# Designing a nanobody against ferredoxin:thioredoxin reductase

Target, ferredoxin:thioredoxin reductase: MDAQELYEQLKKIQEARGYRFNADMSLTMPLMRSLLANRERYGYMACPCRLASGTFDSDRDIICPCEYRDADLDEFGSCFCGLYVTDEWNKNPELRTTVPERRPPEKLLAALGKK

Starting nanobody, numbered sequentially along the chain: EVQLVESGGGVVQPGGSLRLSCAASGFLPPPPSSYWYRQAAGIERELIASIGILDITIYVKSVKGRFTISRDNSENTMYLQMNSLRAEDTGLYYCAKSLNAYLPDPEDVMEEVDYWGQGTLVTVSS

Modelled complex:
Amino acid sequence: MDAQELYEQLKKIQEARGYRFNADMSLTMPLMRSLLANRERYGYMACPCRLASGTFDSDRDIICPCEYRDADLDEFGSCFCGLYVTDEWNKNPELRTTVPERRPPEKLLAALGKK
Amino acid sequence: EVQLVESGGGVVQPGGSLRLSCAASGFLPPPPSSYWYRQAAGIERELIASIGILDITIYVKSVKGRFTISRDNSENTMYLQMNSLRAEDTGLYYCAKSLNAYLPDPEDVMEEVDYWGQGTLVTVSS
């Protein structure tokens, strides 16, 4: 499966559920490739923009779509990686700000300790 | 639009110094992994330095102690300070970035580079 196929499959599922993808393909397509790389590396599509620990139980919260997506969409109009966005975010460049990390920092420390 | 633009290349004598810059635009979070590659005439690009999560840096043996990678995420700019330059440092220097946050393996990292700059030329000659 390549990045375009993954995107089309996710688009069909996620847009039916009311989510939208970042319209900037210079970001969305590399994120799709990174999700596929993480699936190969770990056996699941861990968030590309976060350091995964490499174990399913420890990474469960950041398997894309991550458990922080809805809160970040509600508060900022974008998830942490910028993969999922609101329609307003897509048409409004002034809303395109960096999303702060919502994941508890102890999860990052655990990932660093296991490496 | 994601863009990487290198600058700071030039002609310098052996033993001299240069500072390269890579200006990045169009990213939402700063990419977790950033790299400097170089390419001498007739050989493939080689990774020379990387900077990752928590500013953890990795250098290849040939540049360790002479080159320093750093970045300023508030300005979306990465740097390579090159000291004690030698003739074998001559080449085209590329900045590169990956959206994938993992600990770098130079062979895997090369396969997973998502963005390349155009390169800036460094010539070390007397």
């Amino acid at each position: 499966m390549d990045a375009q196929e993954l995107y089309e499959q996710l688009k069909k599922i996620q847009e039916a559920r009311g989510y939208r993808f970042n319209a900037d393909m210079s970001l969305t397509m590399p994120l799709m490739r990174s999700l596929l790389a993480n699936r190969e590396r770990y056996g699941y599509m861990a968030c590309p923009c976060r350091l995964a620990s490499g174990t399913f139980d420890s990474d469960r919260d950041i398997i894309c779509p991550c458990e922080y997506r809805d809160a970040d969409l509600d508060e900022f109009g974008s998830c942490f990686c910028g993969l999922y966005v609101t329609d307003e975010w897509n048409k409004n460049p002034e809303l395109r700000t960096t999303v702060p990390e919502r994941r508890p920092p102890e999860k990052l420390l655990a990932a660093l300790g296991k490496k | 639009e994601v863009q990487l633009v290198e600058s700071g290349g030039g002609v310098v004598q052996p033993g001299g110094s240069l500072r390269l810059s890579c200006a990045a635009s169009g990213f939402l979070p700063p990419p977790p992994s950033s790299y400097w590659y170089r390419q001498a005439a007739g050989i493939e690009r080689e990774l020379i330095a990387s900077i990752g999560i928590l500013d953890i840096t990795i250098y290849v043996k040939s540049v360790k102690g002479r080159f320093t990678i750093s970045r300023d995420n508030s300005e979306n700019t990465m740097y390579l300070q090159m000291n004690s330059l030698r003739a074998e440092d001559t080449g085209l220097y590329y900045c590169a970035k990956s959206l994938n946050a993992y600990l770098p393996d130079p062979e895997d990292v090369m396969e997973e580079v998502d963005y390349w700059g155009q390169g800036t030329l460094v010539t070390v000659s007397s």

All structures and outcomes here are computed predictions, untested by experiment.

## CDR3 and the target's helical face

Problem: What does Y102N, in the binder's CDR3, do to the starting design?

Solution: It is predicted to improve binding, and this variant becomes the incumbent. Tyrosine rests against target R41, whereas asparagine hydrogen-bonds to target Y42 and the backbone of R50 and A52, while its own backbone bonds to R41. A small amide seems better suited to this exposed main chain than a bulky ring.

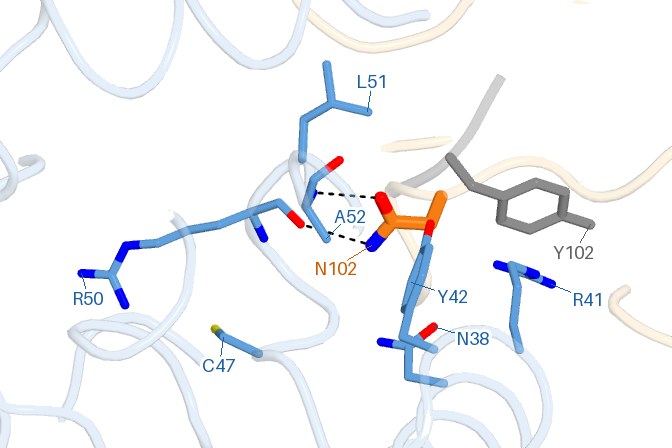
Y102N near target R41, Y42, R50 and A52, with the old side chain gray, the new one orange and target residues blue. Dashes in these pictures mark polar contacts in a single prediction; the text follows the consensus of the predictions, so the two can differ.

Problem: How does the incumbent fare with N100L+D114L?

Solution: The modelled interface deteriorates, so neither swap stays. Binder L100 still touches target S34 but cannot form asparagine's hydrogen bond to N38. Binder L114 loses aspartate's contact with target P30 and its salt bridge to R33. New packing apparently fails to replace these polar links.

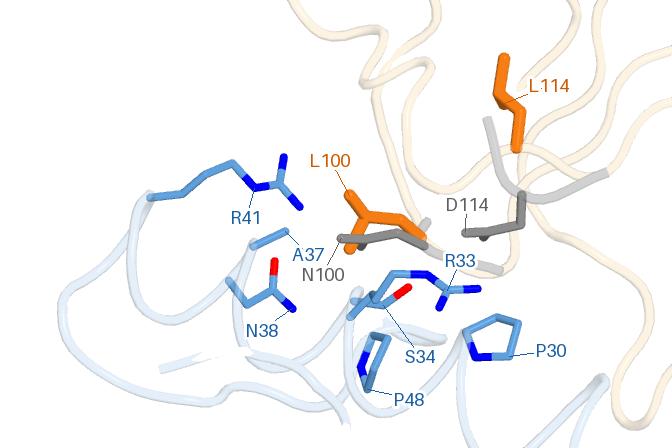
N100L+D114L beside target P30, R33, S34 and N38.

Problem: What follows from P104E+E112D, also in CDR3?

Solution: The modelled interaction gets stronger, and both swaps are kept. Local contacts do not explain why: binder E104 has no steady partner, and position 112 trades a salt bridge with target R41 for a glancing touch on R33. Elsewhere, binder F27 gains contact with target W89 and R96, which may contribute.

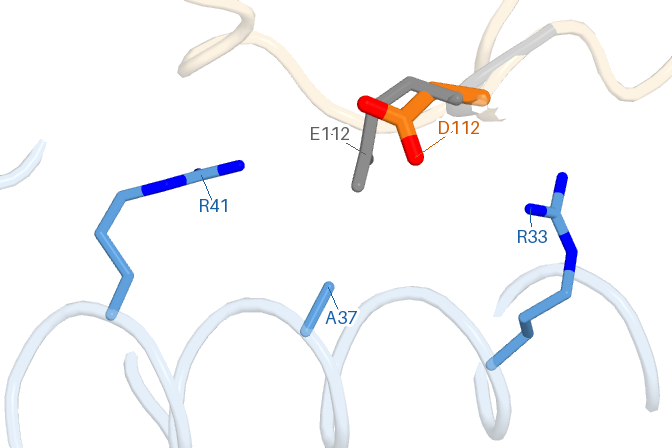
E112D with target R33, A37 and R41.

Problem: How does the chemically conservative pair L99I+D114E perform?

Solution: This variant is expected to be a much weaker binder and is dropped. Isoleucine at 99 keeps target P30 and L31 but misses L27. Glutamate at 114 retains the charge yet loses the salt bridge to target R33. Branching and length may both matter, though their effects are not separated here.

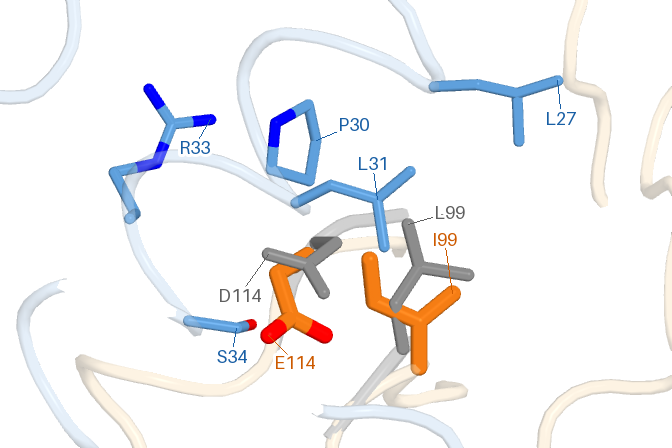
L99I+D114E against target L27, P30, L31 and R33.

## CDR1, CDR2 and their CDR3 neighbours

Problem: What happens with F27R+D112T?

Solution: The pair is predicted to impair binding, and the incumbent stands. In CDR1, arginine keeps phenylalanine's contacts with target W89, R96 and T97 and bonds to the T97 backbone, but loses target L27. Placing a positive charge beside target R96 may be costly. Binder T112 gives up only a marginal contact.

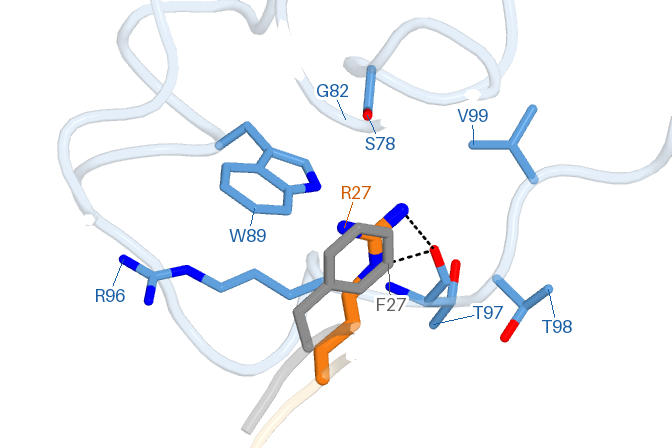
F27R among target W89, R96 and T97.

Problem: What do the aromatic swaps P29Y+L99F+D112Y bring?

Solution: The modelled interface deteriorates sharply, and none is retained. Binder Y29 hydrogen-bonds to target S78 and reaches W89, while binder F27 loses its hold on target L27 and W89, suggesting that the new ring displaces its neighbour. Binder F99 keeps leucine's partners and Y112 meets target A37. No single swap can be blamed.

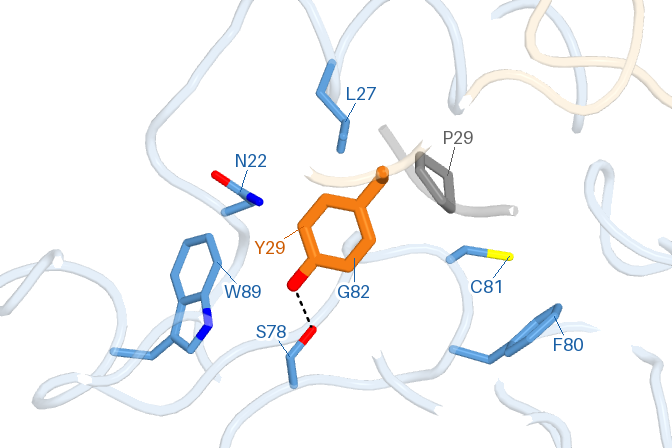
P29Y with target L27, S78, C81 and W89.

Problem: How does G52L+D55G, in CDR2, compare with the incumbent?

Solution: It is expected to be a stronger binder and takes over. Neither position contacts the target steadily, before or after. Binder A101 gains contact with target R50, but any benefit is probably indirect, perhaps through loop shape.

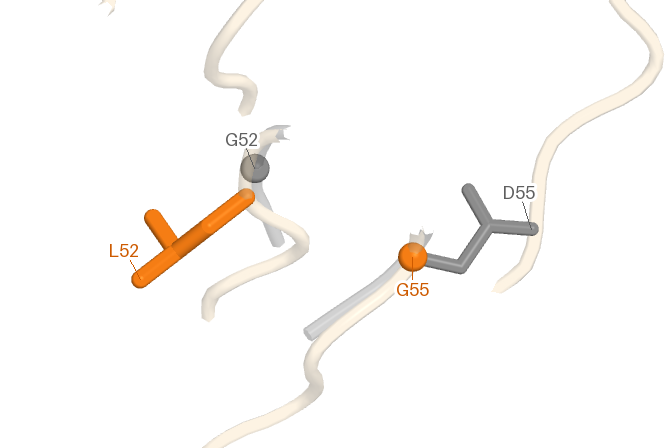
G52L+D55G, with no target residue near enough to draw.

Problem: What comes of combining F27L+N102D+D114Q?

Solution: The combination is predicted to impair binding severely and is discarded. The variant cannot be placed reliably on the target, so its contacts are unknown. In the incumbent, F27 lies against target W89, D114 touches target P30, and N102 bonds to the target backbone. Aspartate lacks asparagine's side-chain hydrogen-bond donor, which is one possible cause.

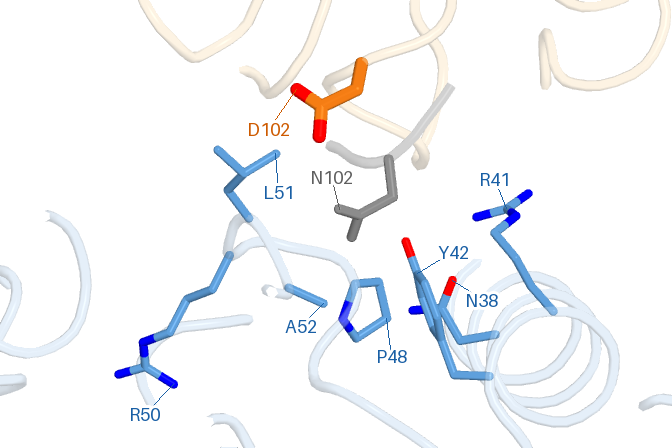
N102D, laid onto the incumbent's pose, near target R41, Y42, R50 and A52.

## The base and middle of CDR3, with CDR1

Problem: What is the effect of Y115F?

Solution: The modelled interaction gets weaker, so tyrosine stays. Phenylalanine still lies against target S26 but no longer hydrogen-bonds to its backbone. Since the swap removes only a hydroxyl, that bond is the likely difference.

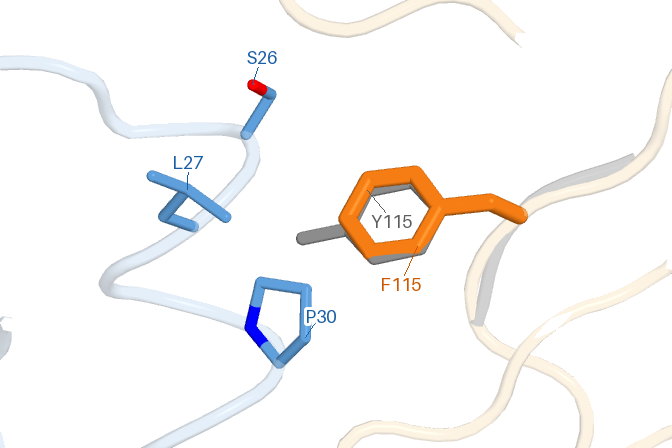
Y115F beside target S26, L27 and P30.

Problem: Where does L99M+E104D+M110P lead?

Solution: The modelled interface improves, and all three swaps carry forward. Flexible methionine at 99 keeps the hydrophobic contacts with target L27 and L31 while letting go of P30. Binder D104 and P110 have no steady partners, and binder I53 gains contact with target R50. These contacts do not reveal which swap helps.

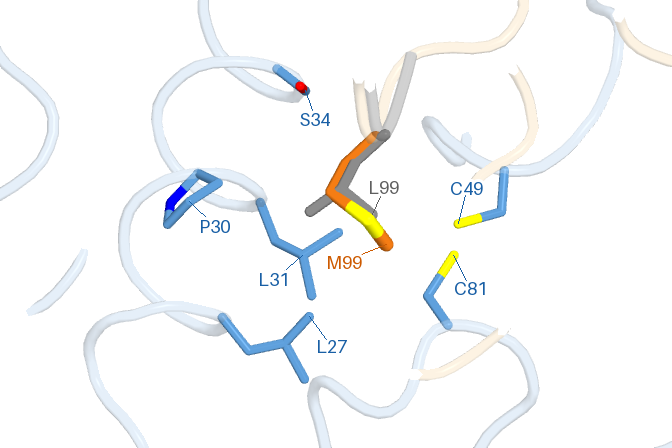
L99M with target L27, P30 and L31.

Problem: How does the incumbent respond to L28I+M99L+N102Y?

Solution: The modelled interaction becomes far weaker, and the variant is set aside. Binder position 28 loses only a faint contact, and L99 regains target P30. Tyrosine at 102 again leans on target R41, giving up the bonds to the R50 and A52 backbone. Given Y102N's effect alone, this reversal probably accounts for part of the loss.

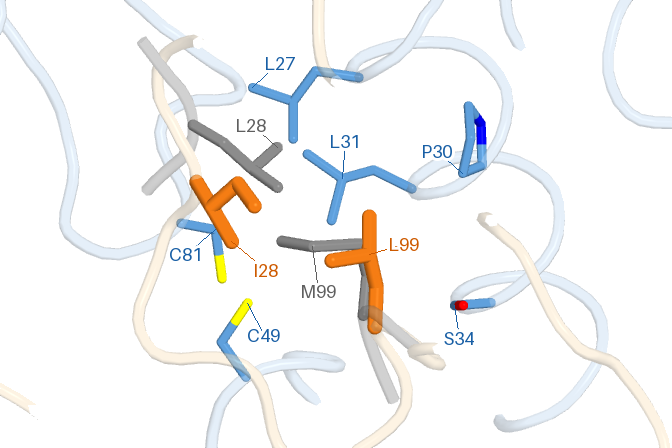
M99L+L28I near target L27, P30 and L31.

Problem: What about P106L, midway along CDR3?

Solution: Predicted binding is essentially unchanged, and the incumbent keeps its proline. Neither side chain engages the target steadily, which probably explains the tolerance.

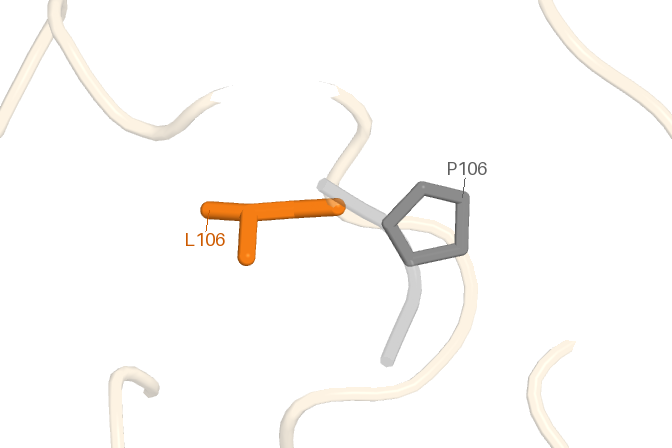
P106L, with no target residue close enough to show.

Problem: What does D114V do by itself?

Solution: It is predicted to impair binding greatly, so aspartate remains. Valine still touches target P30 but cannot pair with R33. Farther away, binder F27 loses target W89 and R96, and binder V2 loses its backbone bond to target S26. The salt bridge may therefore help seat the wider interface, although it is not seen in every incumbent.

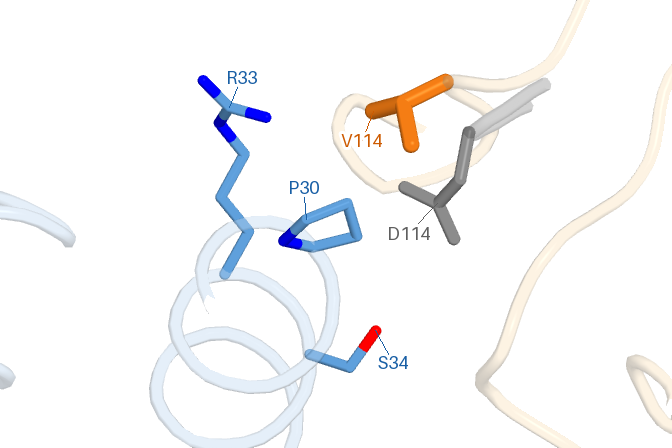
D114V beside target P30, R33 and S34.

Problem: How does N100S+Y115W turn out?

Solution: A far weaker binder is expected, and the incumbent holds. Serine at 100 loses asparagine's contacts with target S34 and N38, bonding to R41 through its backbone instead. Tryptophan at 115 preserves the bond to the target S26 backbone, but the nanobody shifts on the target. The shorter side chain, the larger ring or both could cause that movement.

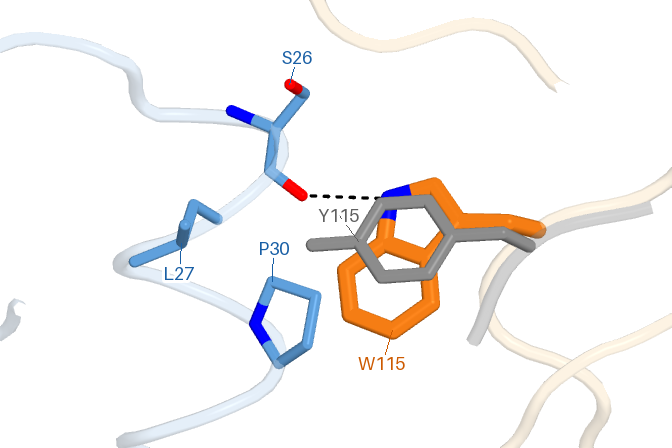
Y115W against target S26, L27 and P30.

Problem: What results from P29L+D114F+Y115Q?

Solution: The modelled interface deteriorates greatly, and the swaps are not adopted. Binder L29 only grazes the surface, whereas proline sits against target L27 and C81. Binder F114 loses the salt bridge to target R33, and Q115 loses contact with target S26. Each loss could contribute.

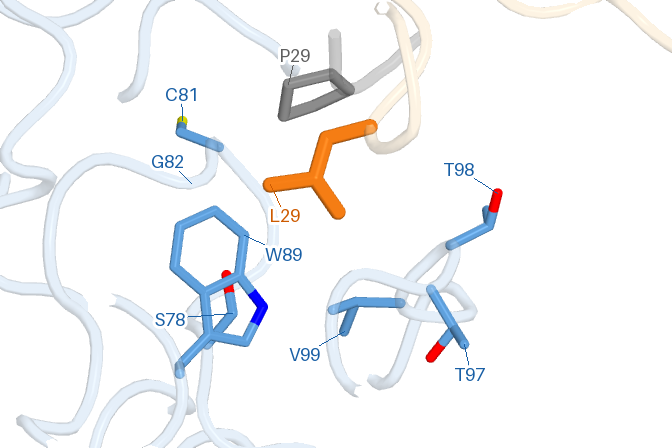
P29L near target S78, G82, T97 and T98.

## The whole interface

The best design carries G52L+D55G+L99M+Y102N+P104D+M110P+E112D. It is expected to be a much stronger binder than the starting nanobody, and its interface is predicted with confidence.

Its sequence: EVQLVESGGGVVQPGGSLRLSCAASGFLPPPPSSYWYRQAAGIERELIASILILGITIYVKSVKGRFTISRDNSENTMYLQMNSLRAEDTGLYYCAKSMNANLDDPEDVPEDVDYWGQGTLVTVSS

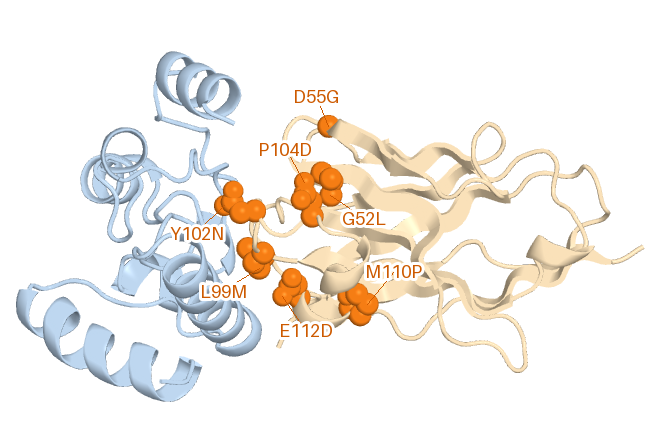
The final complex, with the target pale blue, the binder pale orange and side chains that differ from the start as orange spheres.

The predictions favor precisely fitted polar groups in CDR3. Single swaps give the clearest evidence: asparagine at binder 102 for the backbone of target R50 and A52, aspartate at 114 for target R33, and tyrosine at 115 for the backbone of target S26. Asparagine at binder 100, facing target N38, also appears preferred, though it is only changed alongside other positions. Next to it, binder A101 bonds backbone to backbone with target P48.

For nonpolar contacts, the favored design places methionine at binder 99 against target L27 and L31, phenylalanine at 27 against target W89, R96 and T97, and proline at 29 against target L27 and C81. These preferences rest on combined swaps and are less certain. Binder I53 and L54, never varied, add hydrophobic contact with target L51 and L112.

The predictions argue against replacing binder D114, restoring tyrosine at 102 or removing the hydroxyl at 115. More tentatively, they disfavor a positive charge at 27, larger side chains at 29, and isoleucine or phenylalanine at 99.